Acylphosphatase and a Three-Helix Minibinder: Reading the Interface One Side Chain at a Time

The target is acylphosphatase from a Gammaproteobacteria bacterium.

Target sequence: MIEARKYTVSGLVQGVWYRRHAAEAATEIGIQGWVRNIPEGKVELLAKGDHEQFDQLQLALWKGSPMSNVTDVVFEPAEDFTAEGFTINWVEPPN

Starting binder: SEELEDFLYKRSESIYLSVKKEGRKLTKEERKELKEIAKIFKANAQDELWAELYFAVLRILKNN

Co-folded model of the target and the binder:
């Protein structure tokens, strides 16, 4: 079953190419959505996929980028949205 | 331009990973190359993605 989730990632995750690595992983897994930097030095993903894809995403988000240091990865259910692939940035929010 | 961004990002990361893997400092040549890459990213830093790339390269230069 396809679900939408909003992930919040904490740690040293801005200014370390985290978003680029997260987007590459999400694309390889086949997850749709986008990733952005948010206040307090955190990273947020809006992701749509099945449970197997989310299990893979969880591992990738904890791994992060070579320069990052991830201290927390949490998620909550999100409203459904439409996206073409997985992108970096705040371009077209669903709402 | 996306090809240039991708090339410079991958080149910068490759240098960082080499330094980290070998437990060494940047060479003079690597430092010069990273400074030139930083200039290119800075020139486009009104784009938030390019700004993040710029700051990541500065962090490499500061810490290695």
């Amino acid at each position: 079953m396809i679900e939408a989730r909003k992930y919040t990632v904490s740690g040293l995750v801005q200014g370390v190419w985290y978003r680029r690595h997260a987007a590459e992983a999400a694309t390889e897994i086949g997850i749709q959505g986008w990733v952005r930097n948010i206040p307090e030095g955190k990273v947020e993903l809006l992701a749509k996929g099945d449970h197997e894809q989310f299990d893979q995403l969880q591992l990738a988000l904890w791994k992060g980028s070579p320069m990052s240091n991830v201290t927390d990865v949490v998620f909550e259910p999100a409203e459904d949205f439409t996206a073409e692939g997985f992108t970096i940035n705040w371009v077209e929010p669903p709402n | 331009s996306e090809e240039l961004e991708d090339f410079l990002y991958k080149r910068s990361e490759s240098i960082y990973l080499s330094v980290k893997k070998e437990g060494r400092k940047l060479t003079k040549e690597e430092r010069k190359e990273l400074k030139e890459i930083a200039k290119i990213f800075k020139a486009n830093a009104q784009d938030e993605l390019w700004a993040e790339l710029y700051f990541a390269v500065l962090r490499i230069l500061k810490n290695n």

Every structure and every verdict below is a computer model's reading of the interface; none of it was measured in a laboratory.

Q: The first mutant carries D6K, on the binder's helix 1. In the starting design the model cannot settle how the binder sits, so Asp6 has no dependable contact to lose. What does trading its negative charge for a positive one do?

A: The calculation neither favors nor disfavors it, and the start remains the best design so far. Lys6 comes only lightly near the target's Glu24. The charges are opposite, but so slight a contact probably adds little.

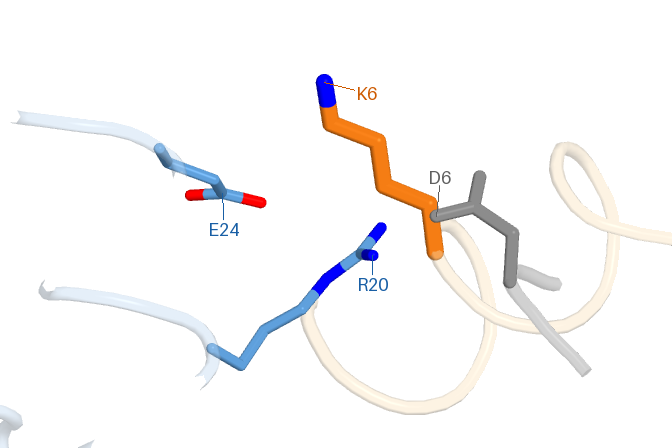
Close-up of D6K, with the binder's old side chain in gray, the new one in orange, and the target's Arg20 and Glu24 in blue. These views use one predicted model apiece and draw its polar contacts as dashes; some don't hold up in repeat predictions, and the text doesn't count them.

Q: K20E also reverses a charge, further along the binder's helix 1. Lys20 has no reliably placed partner in the starting design. Does an acid do better here?

A: The verdict is neutral, and Lys20 stays. Glu20 finds no lasting contact with the target, which may be why the change of charge hardly matters.

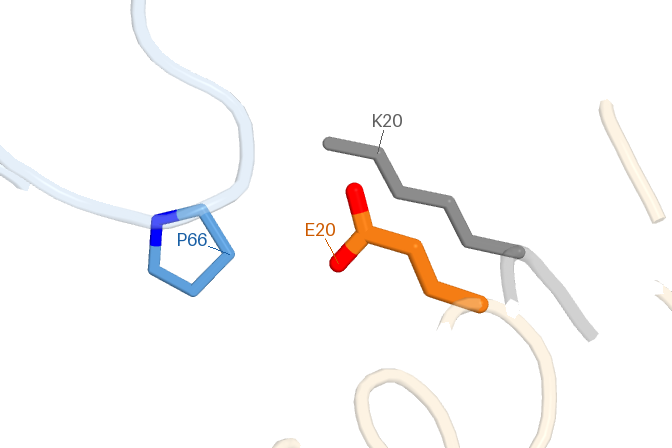
Close-up of K20E, with the target's Pro66 drawn.

Q: The next mutant has I60Y, near the end of the binder's helix 3. Ile60 is greasy and compact; Tyr is larger, aromatic and carries a hydroxyl. The starting pose is still too uncertain to assign Ile60 a contact. What follows from the swap?

A: It is disfavored by the calculation, so Ile60 is kept. Tyr60 is no more securely placed than Ile60 was, and the contacts cannot say why the larger ring fares worse.

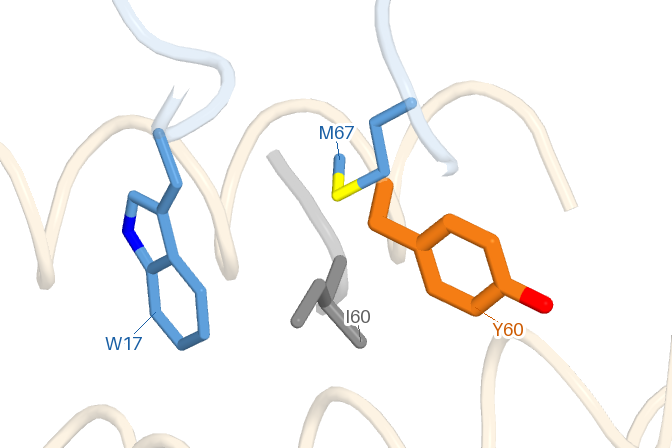
Close-up of I60Y, with the target's Trp17 and Met67 drawn.

Q: R59D puts an acid where the binder's helix 3 had a base. Arg59, like its neighbors, has no trustworthy contact in the starting design. How does the reversal fare?

A: The calculation disfavors this one too, and Arg59 stays. Asp59 has no settled position, so the change of charge is a possible cause but not one the contacts can confirm.

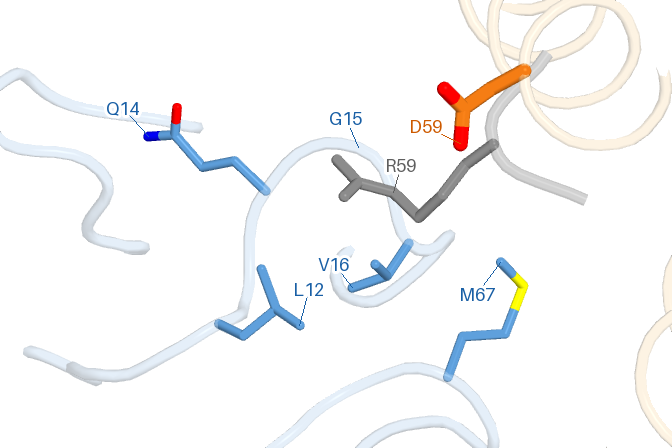
Close-up of R59D, with the target's Leu12, Gln14, Gly15, Val16 and Met67 drawn.

Q: E52D is a subtle swap on the binder's helix 3: the acid remains, but the side chain is shorter. Glu52 has no dependable contact beforehand. Can so small a change matter?

A: It is favored by the calculation, and E52D is carried forward in the best design so far. Asp52 now forms a salt bridge with the target's Arg19 and rests against its Trp90. A negative charge suits an arginine; the shorter length may suit this spot, though the old pose is too uncertain for a direct comparison.

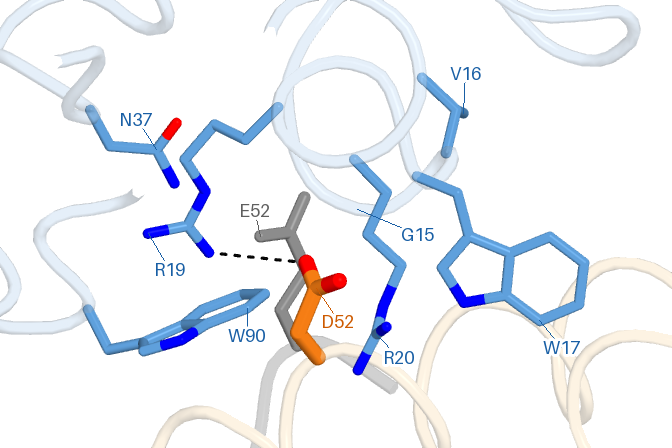
Close-up of E52D, with the target's Gly15, Val16, Trp17, Arg19, Arg20, Asn37 and Trp90 drawn.

Q: Now consider E13W, on the binder's helix 1. Glu13 lies against the target's Trp17 and Pro66 and hydrogen-bonds to its His21. What happens when a large aromatic side chain replaces the acid?

A: The mutant is strongly disfavored by the calculation, and Glu13 is retained. Trp13 has no reliable placement. The swap removes the charged group that served His21 and adds much bulk; either could be responsible.

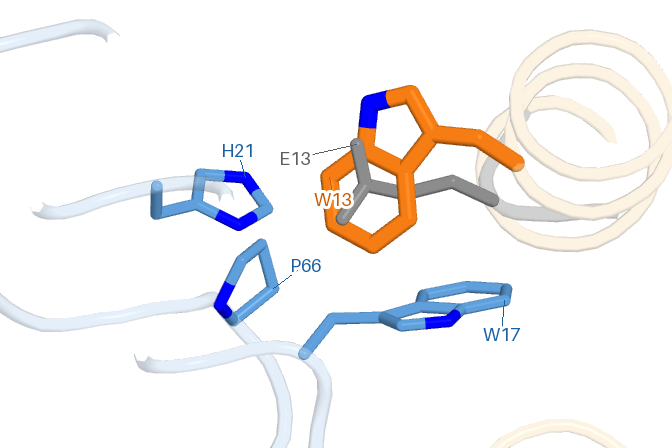
Close-up of E13W, with the target's Trp17, His21 and Pro66 drawn.

Q: Y16M changes a residue further along the same binder helix. Tyr16 sits against the target's Pro66 and Met67. Met is also able to make greasy contacts, but it is flexible and has no ring. Is it an adequate substitute?

A: Not in this prediction: the swap is disfavored, and Tyr16 stays. Met16 has no confident position. Losing the flat aromatic surface beside Pro66 and Met67 is a plausible reason.

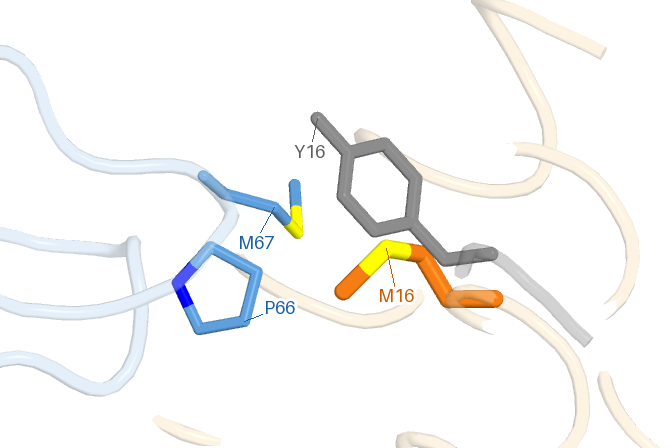
Close-up of Y16M, with the target's Pro66 and Met67 drawn.

Q: L53M exchanges one greasy side chain for another on the binder's helix 3. Leu53 touches the target's Trp17 and Arg20. Does Met's longer, more flexible chain help?

A: The calculation disfavors it, and Leu53 remains for now. Met53 touches the same two residues. Elsewhere, the binder's Asp6 gains a salt bridge with Arg20, Ser12 reaches Trp17, and Asp52's side chain hydrogen-bonds to the backbone of Gly15; but Asp52 leaves Trp90 and Val57 leaves Trp17. This mixed exchange does not clearly explain the result.

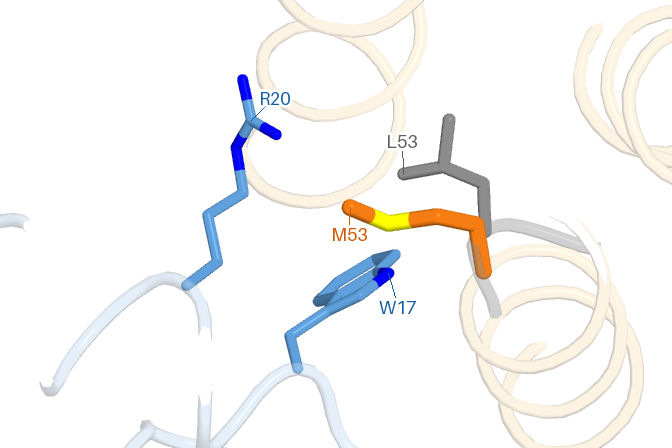
Close-up of L53M, with the target's Trp17 and Arg20 drawn.

Q: In the next mutant, L49E, an acid replaces a greasy residue on the binder's helix 3. Leu49 rests on the target's Trp90. Is giving up that greasy side chain worthwhile?

A: This swap is strongly favored by the calculation and joins E52D in the best design so far. Glu49 still touches Trp90, and its backbone hydrogen-bonds to the target's Arg20. Nearby, the binder's Glu48 side chain bonds to the backbone of Val91, and Asp52 gains a salt bridge with Arg20. Added negative charge near the target's arginines probably helps.

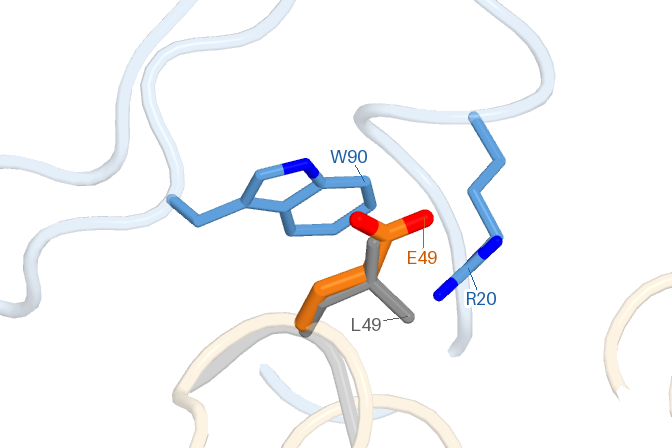
Close-up of L49E, with the target's Arg20 and Trp90 drawn.

Q: E13I returns to the binder's position 13, where Glu still touches the target's Trp17 and Pro66 and hydrogen-bonds to His21. Ile is far smaller than Trp, but greasy. Is it better tolerated?

A: It too is strongly disfavored, and Glu13 stays. Ile13 keeps Trp17 and Pro66 but loses His21, even as the binder's Glu49 gains a salt bridge with Arg20. Ile cannot hydrogen-bond through its side chain, so the lost polar contact is the likelier culprit.

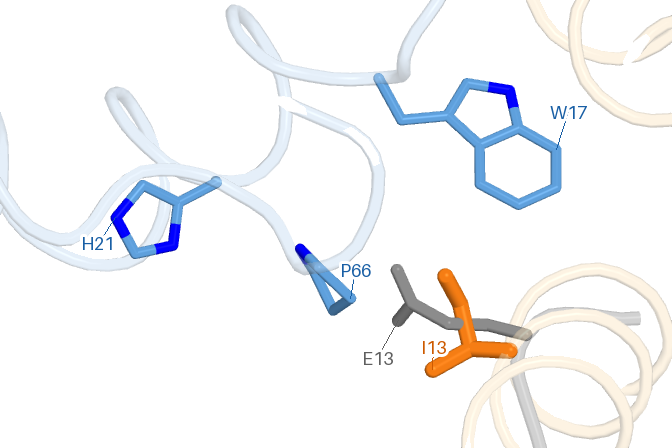
Close-up of E13I, with the target's Trp17, His21 and Pro66 drawn.

Q: L53S makes the binder's position 53 smaller and polar. Leu53 still lies against the target's Trp17 and Arg20. What can a short hydroxyl side chain offer there?

A: The calculation favors the mutant, so L53S is carried forward with E52D and L49E. Ser53 hydrogen-bonds to Trp17 and Arg20 while still touching Trp17. The binder's Glu49 gains a salt bridge with Arg20, but Glu48 loses its bond to Val91's backbone, and Asp52 loses its salt bridge with Arg20 and a backbone hydrogen bond to Trp17. The new polar contacts at Ser53 may outweigh those losses.

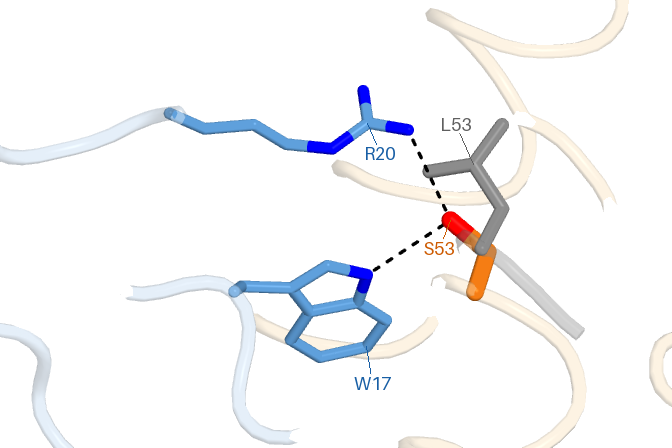
Close-up of L53S, with the target's Trp17 and Arg20 drawn.

Q: E13N offers the binder's position 13 a polar side chain without the charge. Glu13 now touches the target's Trp17, His21 and Pro66, and hydrogen-bonds to His21. Is polarity enough?

A: The swap is disfavored by the calculation, and Glu13 remains. Asn13 keeps only Trp17, while the binder's Glu49 loses its backbone hydrogen bond to Arg20. Asn is shorter and uncharged, which may explain why it does not replace Glu's contact with His21.

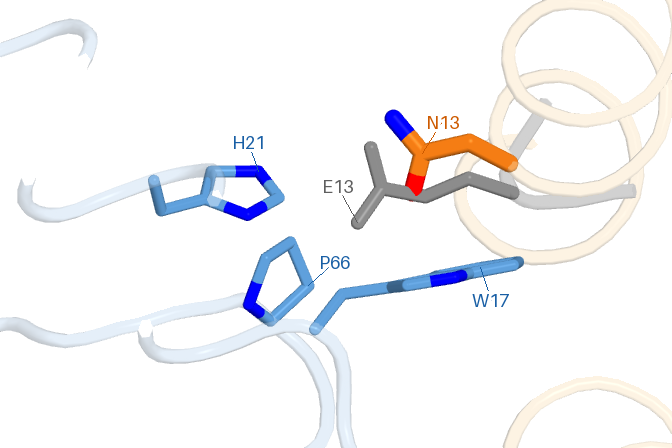
Close-up of E13N, with the target's Trp17, His21 and Pro66 drawn.

Q: L58I merely rearranges the greasy side chain at position 58 on the binder's helix 3. Leu58 has no lasting contact with the target. Should its shape matter?

A: The calculation is indifferent, and Leu58 is kept. Ile58 makes no steady contact either, which fits a swap of similar residues away from the target.

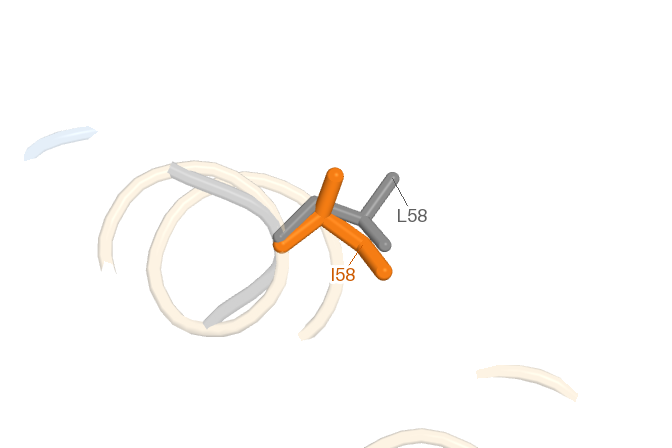
Close-up of L58I, with no target residue near enough to be drawn.

Q: S12Y replaces a small residue on the binder's helix 1 with a large aromatic one. Ser12 sits against the target's Trp17. Would a ring make more of that neighbor?

A: It is strongly disfavored, and Ser12 stays. Tyr12 has no confident placement. Its size is the likely problem, with too little room for it beside Trp17.

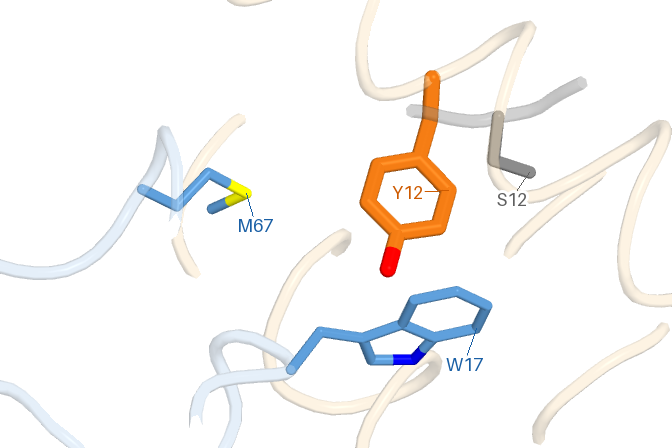
Close-up of S12Y, with the target's Trp17 and Met67 drawn.

Q: E48Q removes a charge from the binder's helix 3 but keeps the side chain's length. Glu48 forms a salt bridge with the target's Arg19 and touches Trp90. Is the charge essential?

A: The prediction shows no real preference, and Glu48 is kept. Gln48 still touches Trp90, and its side chain hydrogen-bonds to the backbone of Val91 and Glu92. The binder's Asp52 now lies near Glu92, a like charge. The new hydrogen bonds may roughly offset the lost salt bridge.

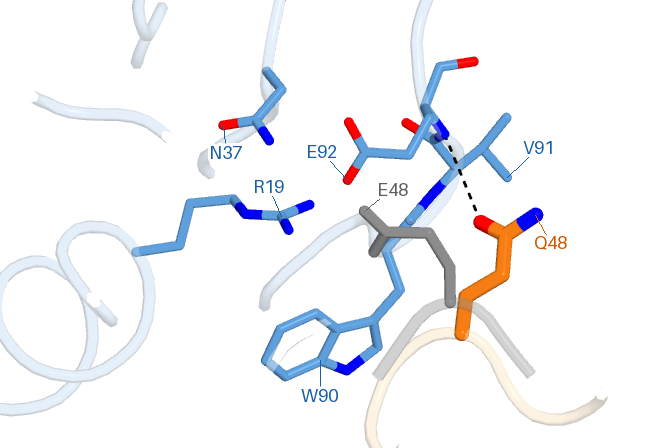
Close-up of E48Q, with the target's Arg19, Asn37, Trp90, Val91 and Glu92 drawn.

Q: A56L enlarges a small greasy residue on the binder's helix 3. Ala56 touches the target's Trp17. Does reaching further pay?

A: The mutant is strongly disfavored by the calculation, so Ala56 stays, although Leu56 meets Val16, Trp17 and Met67. The binder's Glu48 also gains contacts with Val91, and Arg59 a hydrogen bond to Gly15's backbone. In exchange, Ser12 and Val57 lose Trp17, and Glu49 loses its backbone bond to Arg20. The extra bulk probably disturbs the neighboring fit.

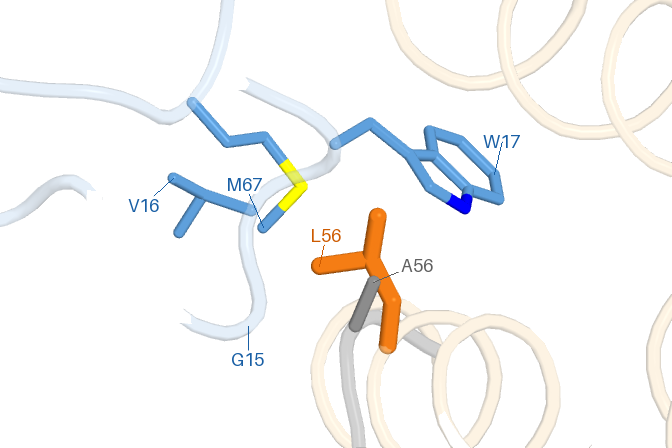
Close-up of A56L, with the target's Gly15, Val16, Trp17 and Met67 drawn.

Q: D52Y tests an aromatic side chain at the binder's position 52. Asp52 holds a salt bridge with the target's Arg19 and touches Trp90. Can Tyr take over?

A: The swap is disfavored, and Asp52 remains. Tyr52 only grazes Gln14, Gly15, Arg19 and Asn37, and the binder's Glu49 loses its backbone bond to Arg20. Without a negative charge, Tyr cannot replace the salt bridge.

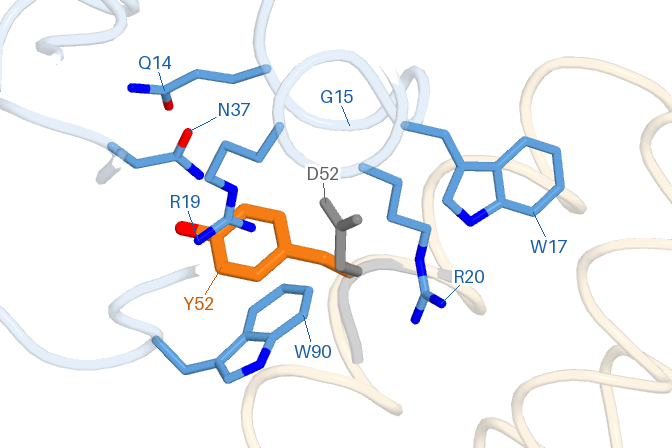
Close-up of D52Y, with the target's Gln14, Gly15, Trp17, Arg19, Arg20, Asn37 and Trp90 drawn.

Q: E5D shortens an acid on the binder's helix 1. Glu5 forms a salt bridge with the target's Arg20. Does the length matter here?

A: The calculation scarcely distinguishes the two, and Glu5 is kept. Asp5 retains the salt bridge. The binder's Glu49 trades its backbone bond to Arg20 for a side-chain bond to Trp90. The preserved charge is the likely reason for the tie.

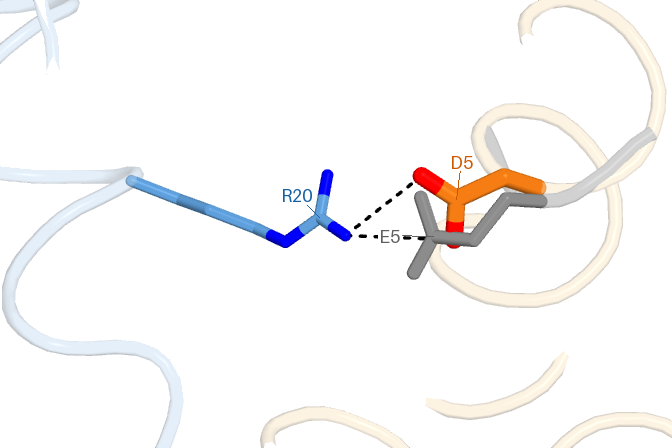
Close-up of E5D, with the target's Arg20 drawn.

Q: Y16F removes only the hydroxyl from the binder's Tyr16, which lies against the target's Pro66 and Met67. Is that hydroxyl needed?

A: Apparently not: the swap is neither favored nor disfavored, and Tyr16 stays. Phe16 keeps both contacts, consistent with the ring mattering more than the hydroxyl.

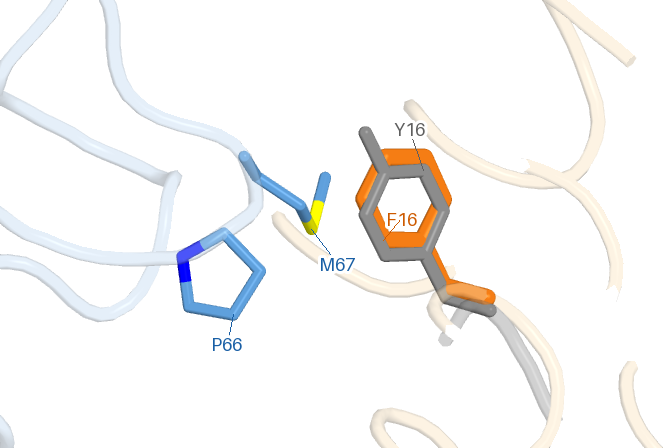
Close-up of Y16F, with the target's Pro66 and Met67 drawn.

The overall best design is the start plus E52D + L49E + L53S. It is strongly favored over the start by the calculation, and its predicted pose is now confident.

Final binder: SEELEDFLYKRSESIYLSVKKEGRKLTKEERKELKEIAKIFKANAQDEEWADSYFAVLRILKNN

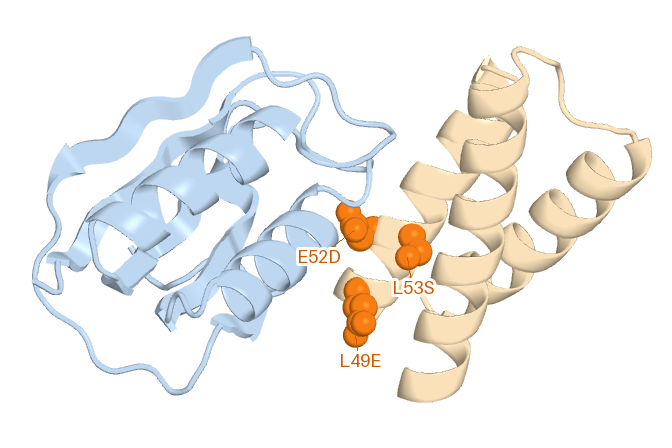
The whole final complex, with the target in pale blue, the binder in pale orange, and the side chains that differ from the start as orange spheres.

What does this target want from a binder? The predictions favor acids facing its Arg19 and Arg20. On the binder, Asp52 is preferred to Glu or Tyr, and Glu49 to Leu. Position 5 accepts either acid, and position 48 accepts Glu or Gln.

Around the target's Trp17, they favor small residues: Ser12 over Tyr, Ala56 over Leu, and Ser53 over Leu. Met53 also fared poorly, though it was tried before L49E was in place. Position 13 calls for Glu, the only residue tried there that keeps the hydrogen bond to His21; Trp, Ile and Asn all lose it.

Beside the target's Pro66 and Met67, position 16 wants an aromatic ring, Tyr or Phe, rather than Met. Keeping Arg59 and Ile60 is also favored over Asp and Tyr, but those comparisons were made before the pose was settled, so their reasons remain open. The main things to avoid are bulk beside Trp17 and the loss of acids that meet His21 or the arginines.